Student: The target is a TfoX/Sxy family protein from Paenibacillus sp.: MIGANGKRIRNMGDVGARWLASVGITTLEELAAVGSVEAYWRIREKHDGVNIVALYAMEGALLDMHWNELPPEVKDALHEQVGYRPKTKRTKVGSRPDGTSRM

The starting binder is a 121-residue nanobody: QVQLQESGGGLVQAGGSLRLSCAASGRTFIINAMGWFRQAPGKEREFVAAITLKVGVTNYADSVKGRFTISRDNAKNTVYLQMNSLKPEDTAVYYCAASLVGWAVDEFKYWGQGTQVTVSS

This is the structural model for those sequences.
């Protein structure tokens, strides 16, 4: 039940932890499964004031580094993916090899 | 920045097993996830399995669940695909892929050259 991830996800303060919990994310494993960009869009749908630093914080947690130390290549990839995902209800059943709609 | 090299493909009888390897080189510390895709003649490339390197979360296509296992060796920057109970329908070119951010199928941007797996009846 409570495993090694019973502690706060790195880079996330109390507010960030509440944002993630509101979308069903309370462990690093859950965040890794969802991914930082998708988690970012989900919390933005429910909460005001979610900015790009929250995205950096989540990706940093997944790479086990401080959000302020993300490599430029990672930041560039994050910015590109955020620009390609204007809505979270974009679904195309059967359009992906994994057999699931991601969005 | 990141290069991927598959190995371990070959010919195997139905019901048999095979293990694929994918070694990553270059700036490997920025990779979030690695995985395997496959493409049979006349079909679209399809997702097989993936793993997040730092955290170790896995995902599998329904068609391979229970038969294939993805694993990682971070010290070697290598992921493996153990393929058991192989069927002729598993015949394809298997590609290793990597993603810097996320692990949805459209987020995999780096690709290996592929390795042929042929399962005979």
């Amino acid at each position: 039940m409570i495993g090694a991830n019973g502690k706060r996800i790195r880079n996330m303060g109390d507010v960030g932890a509440r944002w993630l919990a509101s979308v069903g994310i309370t462990t690093l494993e859950e965040l890794a499964a969802v991914g930082s960009v998708e988690a970012y869009w989900r919390i933005r749908e429910k909460h005001d004031g979610v900015n790009i630093v929250a995205l950096y914080a989540m990706e940093g947690a997944l790479l086990d580094m401080h959000w302020n130390e993300l490599p430029p290549e990672v930041k560039d990839a994050l910015h590109e993916q955020v620009g390609y995902r204007p809505k979270t209800k974009r679904t195309k059943v059967g359009s992906r090899p994994d057999g699931t709609s991601r969005m | 920045q990141v290069q991927l090299q598959e190995s371990g493909g070959g010919l195997v009888q139905a019901g048999g097993s095979l293990r694929l390897s994918c070694a990553a080189s270059g700036r490997t510390f920025i990779i979030n996830a690695m995985g395997w895709f496959r493409q049979a003649p006349g079909k679209e490339r399809e997702f097989v399995a993936a793993i997040t390197l730092k955290v170790g979360v896995t995902n599998y296509a329904d068609s391979v669940k229970g038969r294939f296992t993805i694993s990682r060796d971070n010290a070697k920057n290598t992921v493996y695909l153990q393929m058991n109970s192989l069927k002729p329908e598993d015949t394809a070119v298997y590609y290793c892929a990597a993603s810097l951010v996320g692990w949805a199928v459209d987020e995999f941007k780096y690709w290996g050259q592929g390795t042929q797996v042929t399962v005979s009846s």

With each chain numbered sequentially, not by an antibody scheme, how does the binder sit?

Tutor: Its CDR1 lies against the target's Pro71, Glu73 and Val74, and CDR2 against target Leu28, Glu29, Ala32 and Leu63. CDR3 reaches target Ala32, Ala33, Ala77, Leu78 and Gln81. All structures and binding changes here are computed predictions, unconfirmed by measurement.

Student: Binder Arg27 forms a salt bridge with target Glu73. Is a candidate with serine in its place likely to gain or lose affinity?

Tutor: Likely to lose it. Serine makes no lasting contact and is probably too short to reach the glutamate. The pose shifts, and binder Val101 parts from target Gln81.

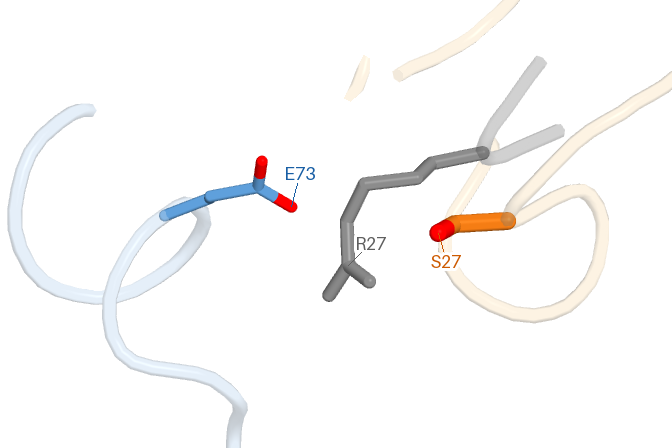
Serine (orange) in place of Arg27 (gray), with target Glu73 (blue). Here and below, any dashes link polar atoms that lie close in one sampled model; the text goes by what most predictions agree on, which may be fewer bonds.

Student: In CDR2, Val57 rests on target Glu29. What happens with alanine in its place?

Tutor: Predicted binding deteriorates sharply. Alanine holds no steady contact, the pose moves, and contacts with target Val74 and Gln81 are lost. Valine may help brace this version of the binder.

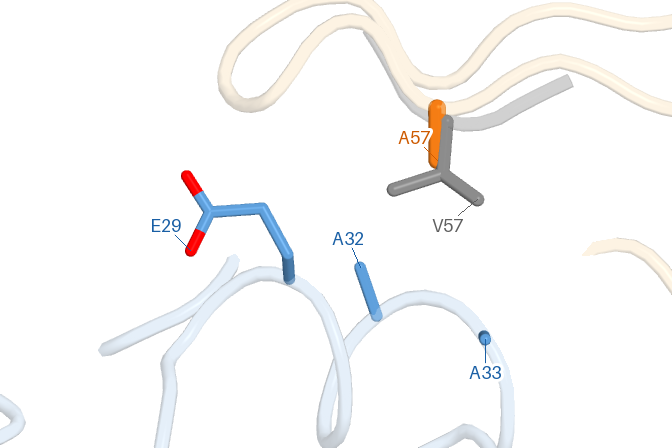
Alanine in place of Val57, with target Glu29, Ala32 and Ala33.

Student: Ile30 in CDR1 touches target Pro71, Glu73 and Val74. Would arginine there be a gain or a loss?

Tutor: A large predicted loss, with no reliable placement of the binder. Despite the nearby glutamate, a long, charged side chain probably suits the nonpolar proline and valine poorly.

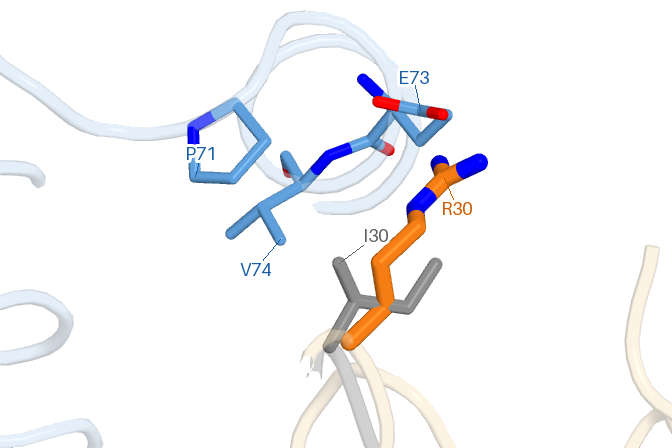
Arginine in place of Ile30, laid onto the earlier pose, with target Pro71, Glu73 and Val74.

Student: Its neighbour Ile31 only grazes target Leu63. Tighter or looser with leucine in its place?

Tutor: Tighter, by prediction, so this becomes the working design. Leucine grazes the same residue, and the contacts don't explain the gain.

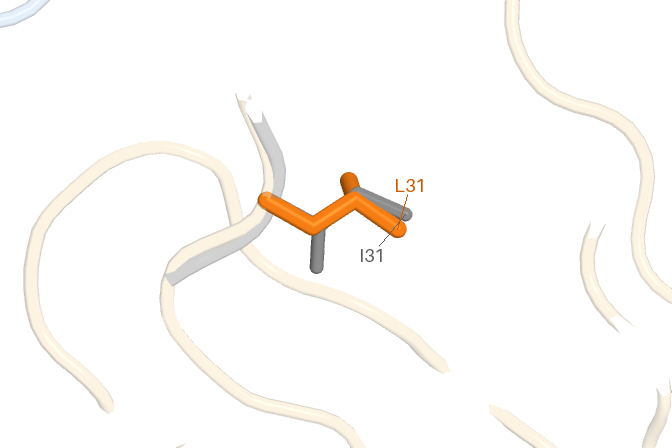
Leucine in place of Ile31, with no target residue close enough to draw.

Student: Val101 in CDR3 sits against target Ala77, Leu78 and Gln81, and its backbone hydrogen-bonds to that glutamine. Is asparagine in its place enhancing, neutral or detrimental?

Tutor: Strongly detrimental in the model. The binder adopts a different pose, with asparagine against target Gly35. A polar amide is probably a poor match for the nonpolar patch that valine covers.

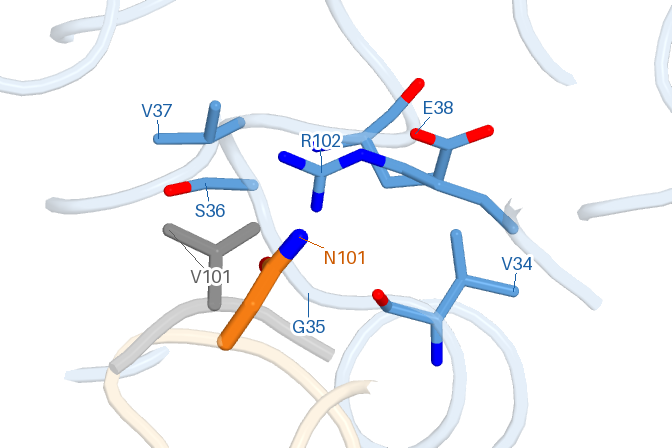
Asparagine in place of Val101, the old binder laid onto the new pose, with target Val34, Gly35, Ser36 and Val37.

Student: How would you categorise arginine in place of Val57, the binder residue resting on target Glu29?

Tutor: As greatly reducing predicted affinity. No dependable pose emerges, so nothing supports a salt bridge to the glutamate. Arginine may simply be too large here.

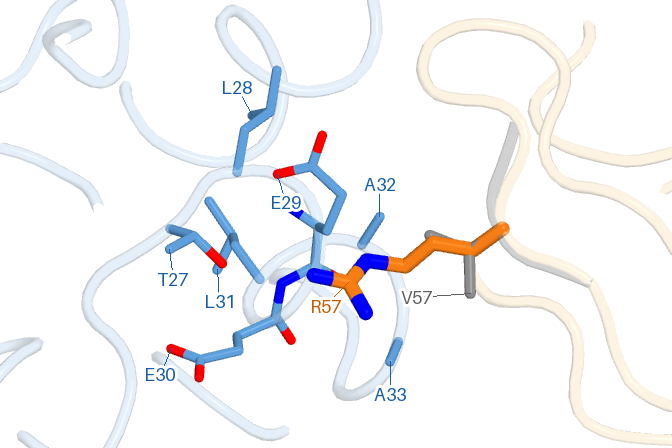
Arginine in place of Val57, laid onto the earlier pose, with target Thr27 through Ala33.

Student: Phe29 in CDR1 leans on target Pro71. Is leucine in its place likely to gain or lose affinity?

Tutor: Likely to lose it. Leucine finds no stable partner, and binder Trp103 loses a contact with target Met103. A flat aromatic ring probably covers the proline better.

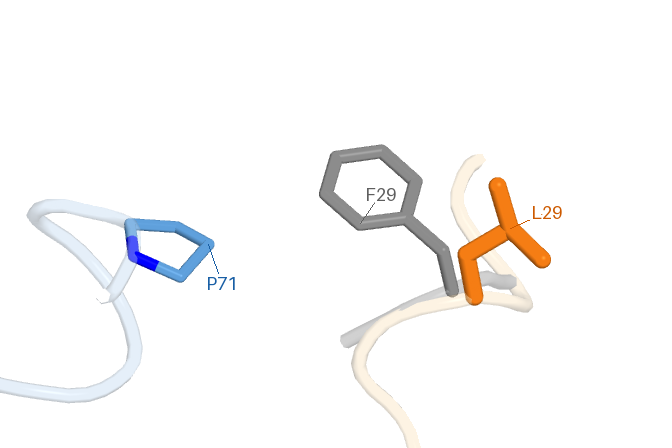
Leucine in place of Phe29, with target Pro71.

Student: In the working design, Glu107 of CDR3 forms a salt bridge with target Arg102. What happens with tyrosine in its place?

Tutor: Predicted binding improves, and the mutation is kept. Tyrosine lies against target Gln81, which binder Val101 releases. Binder Asn32 gains a hydrogen bond to target Glu59, and binder Val57 reaches target Ala32 and Ala33. Together these may outweigh the lost salt bridge.

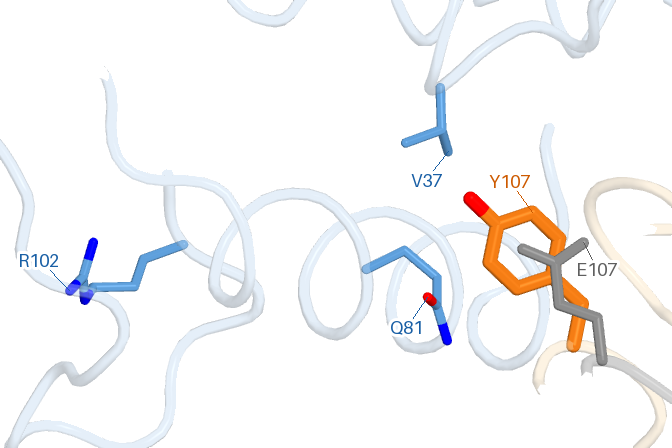
Tyrosine in place of Glu107, with target Val37, Gln81 and Arg102.

Student: Val55 in CDR2 nestles among target Leu28, Glu29 and Ala32. Would leucine there be a gain or a loss?

Tutor: A predicted loss. Of those partners leucine keeps only Leu28, and binder Lys54 leaves target Leu62. Valine's compact shape seems to fit this helix surface better.

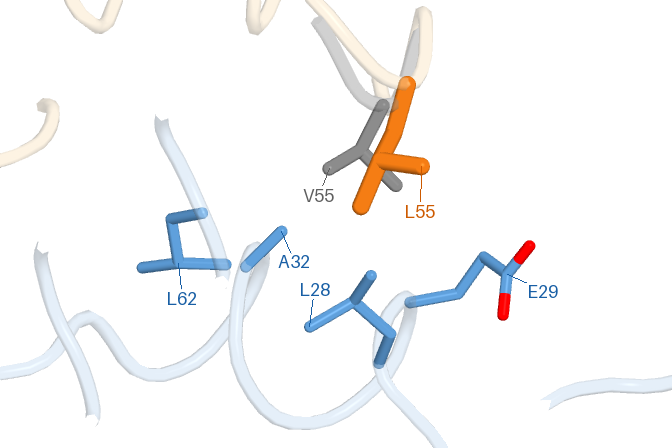
Leucine in place of Val55, with target Leu28, Glu29, Ala32 and Leu62.

Student: Tighter or looser with threonine in place of the binder's Tyr107, now against target Gln81?

Tutor: Neither, really, in the prediction, so tyrosine stays. Threonine only brushes the glutamine, and the hydrogen bond to target Glu59 goes. Binder Val101 regains its packing and backbone hydrogen bond with target Gln81, which may compensate.

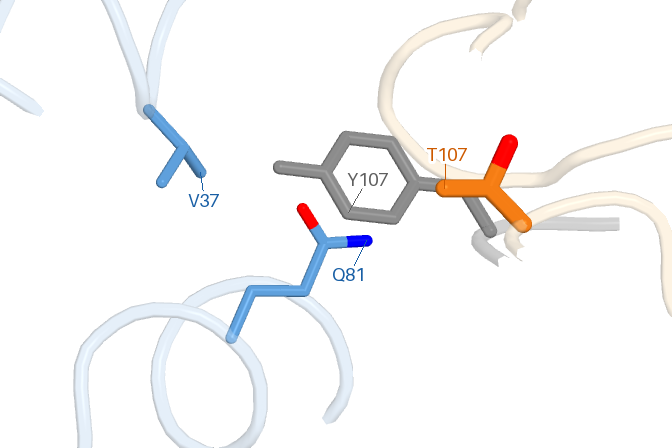
Threonine in place of Tyr107, with target Val37 and Gln81.

Student: Binder Val101 currently covers target Ala77 and Leu78. How would you classify proline in its place?

Tutor: Severely detrimental to modelled binding, with no trustworthy pose. Proline restricts the backbone and removes its amide hydrogen, which could distort CDR3.

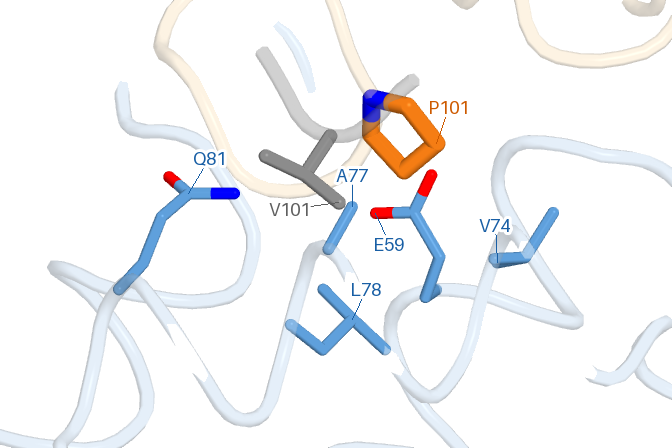
Proline in place of Val101, with target Ala77, Leu78 and Gln81.

Student: Binder Val57 now touches target Glu29, Ala32 and Ala33. How would you categorise alanine in its place on this background?

Tutor: Affinity-neutral, as computed, and valine stays. Alanine merely skims those residues, while binder Thr52 meets target Ala32. The same mutation costs the starting design heavily, so the mutations kept since may make the pose less dependent on this valine.

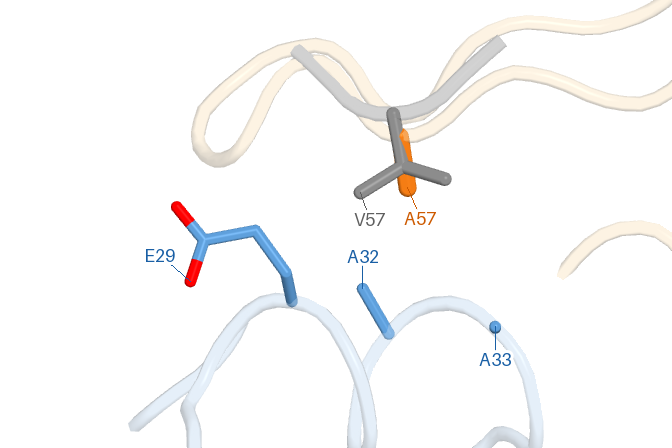
Alanine in place of Val57, with target Glu29, Ala32 and Ala33.

Student: Is isoleucine in place of binder Val101, over target Ala77 and Leu78, likely to gain or lose affinity?

Tutor: Likely to gain, and this candidate becomes the working design. Isoleucine keeps both contacts and adds target Glu59, while binder Leu100 reaches target Val74. The extra carbon probably fills spare room while preserving valine's branching and nonpolar character.

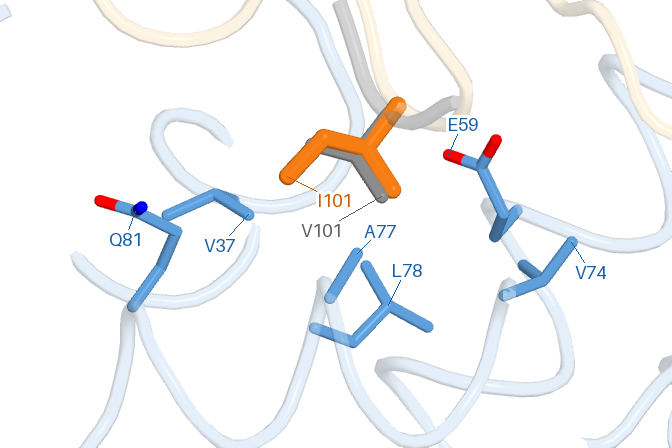
Isoleucine in place of Val101, with target Glu59, Val74, Ala77 and Leu78.

Student: What happens with glycine in place of that Ile101, which touches target Glu59, Ala77 and Leu78?

Tutor: Binding is expected to deteriorate greatly. Glycine hardly reaches the target, the pose shifts, and binder Leu100 loses target Val74. Removing the side chain probably leaves a gap and loosens the loop.

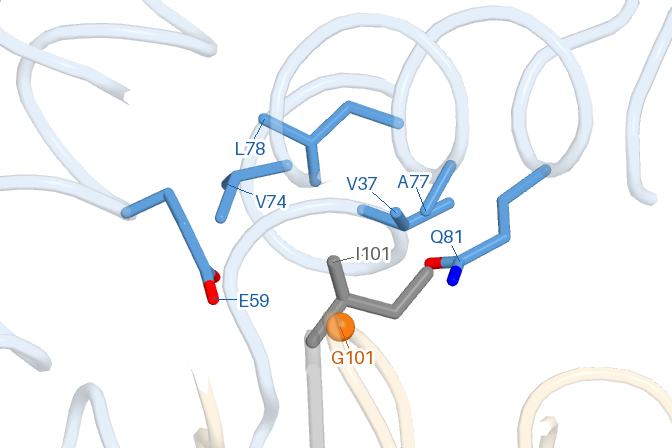
Glycine in place of Ile101, with target Glu59, Ala77, Leu78 and Gln81.

Student: Leu100 in CDR3 lies along target Glu73, Val74 and Ala77. Would tryptophan there be a gain or a loss?

Tutor: A large loss, by prediction. Tryptophan keeps target Glu73 and Ala77 but not Val74. Binder Phe29 also leaves target Pro71, and binder Ile30 leaves target Glu73, suggesting that the bulky ring pushes CDR1 away.

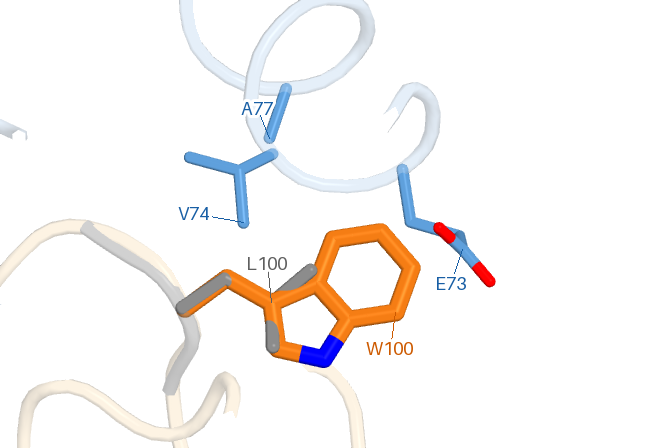
Tryptophan in place of Leu100, with target Glu73, Val74 and Ala77.

Student: Tighter or looser with proline in place of binder Val57, presently against target Glu29 and Ala32?

Tutor: Much looser in the model. Proline touches target Ala33 instead, and binder Val55 loses target Ala32. Its rigid ring may disturb the backbone that positions CDR2.

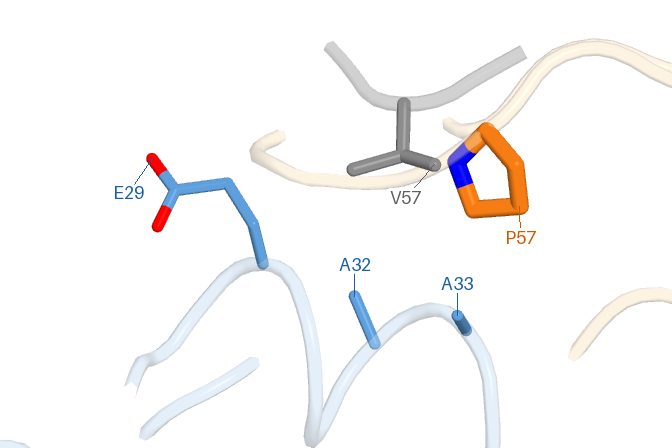
Proline in place of Val57, with target Glu29, Ala32 and Ala33.

Student: Thr52 in CDR2 scarcely reaches target Ala32. Is methionine in its place enhancing, neutral or detrimental?

Tutor: Strongly detrimental to predicted affinity. Yet methionine settles against that alanine, and binder Asn32 gains target Leu63, so the contacts don't account for the loss.

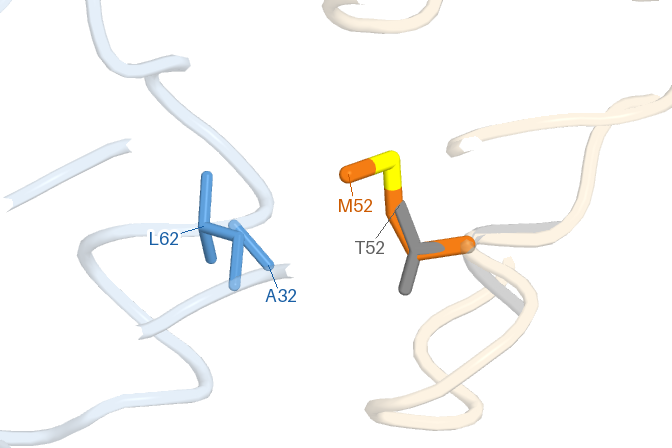
Methionine in place of Thr52, with target Ala32 and Leu62.

Student: How would you categorise tyrosine in place of binder Phe29, the ring on target Pro71?

Tutor: Affinity-neutral by prediction, so phenylalanine stays. Tyrosine makes only glancing contact with target Met65 and Pro71. Since leucine fares worse than phenylalanine, keeping a ring may be what matters.

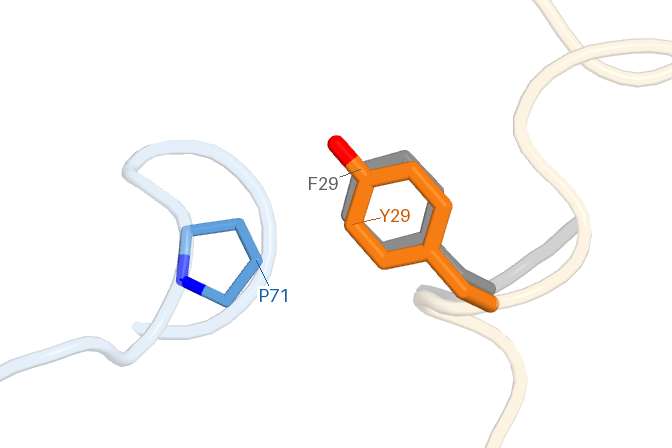
Tyrosine in place of Phe29, with target Pro71.

Student: Is methionine in place of binder Leu100, along target Glu73, Val74 and Ala77, likely to gain or lose affinity?

Tutor: Likely neither; predicted affinity holds, and leucine stays. Methionine gives up target Ala77 but keeps the other partners, while binder Ile30 regains target Val74. A flexible nonpolar chain seems to fit where tryptophan does not.

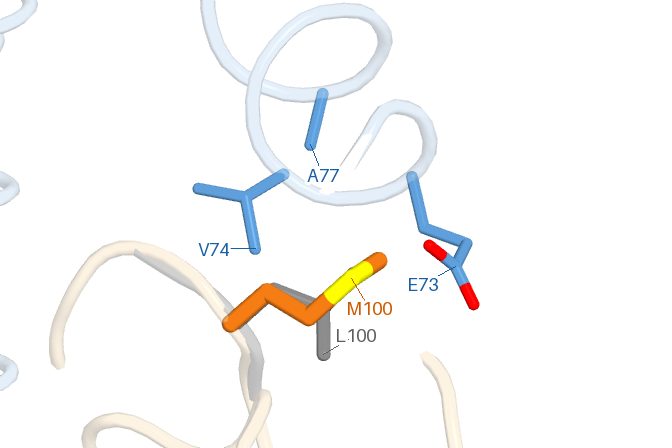
Methionine in place of Leu100, with target Glu73, Val74 and Ala77.

Student: Which design comes out best overall?

Tutor: The one with leucine in place of Ile31, isoleucine in place of Val101 and tyrosine in place of Glu107: QVQLQESGGGLVQAGGSLRLSCAASGRTFILNAMGWFRQAPGKEREFVAAITLKVGVTNYADSVKGRFTISRDNAKNTVYLQMNSLKPEDTAVYYCAASLIGWAVDYFKYWGQGTQVTVSS

It is predicted to bind far better than the starting design, and its interface is modelled with confidence.

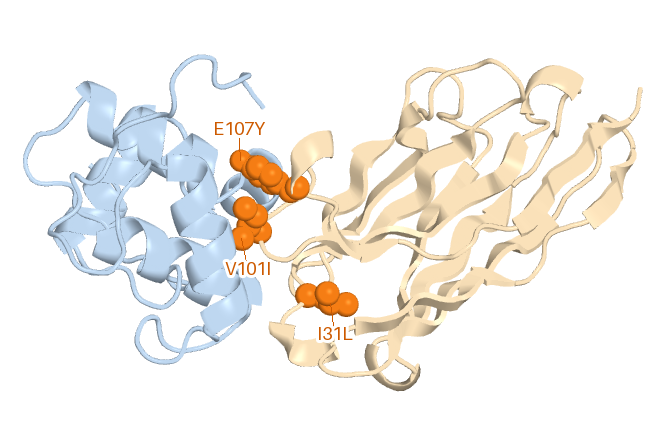
The final complex, target pale blue and binder pale orange, with side chains that differ from the start as orange spheres.

Student: So what does this target want from a binder?

Tutor: The predictions favor closely fitted, mostly nonpolar side chains. In CDR3, that means isoleucine at 101 over target Ala77 and Leu78, and leucine or methionine at 100 beside target Val74. At binder position 107, tyrosine beats glutamate, and threonine does about as well as tyrosine. Binder Trp103 hydrogen-bonds to the backbone of target Ala33, though no candidate tests its importance.

In CDR1, they favor arginine at 27 for target Glu73, an aromatic ring at 29 and isoleucine at 30 near target Pro71, and leucine at 31 for reasons that remain unclear. In CDR2, they favor compact residues facing the target's helix around Ala32: threonine at 52 and valine at 55 and 57, with alanine tolerated at 57 only in an already improved design.

They argue against extra bulk at binder positions 52 and 55, tryptophan at 100, arginine at 30 or 57, proline at 57 or 101, and asparagine or glycine at 101.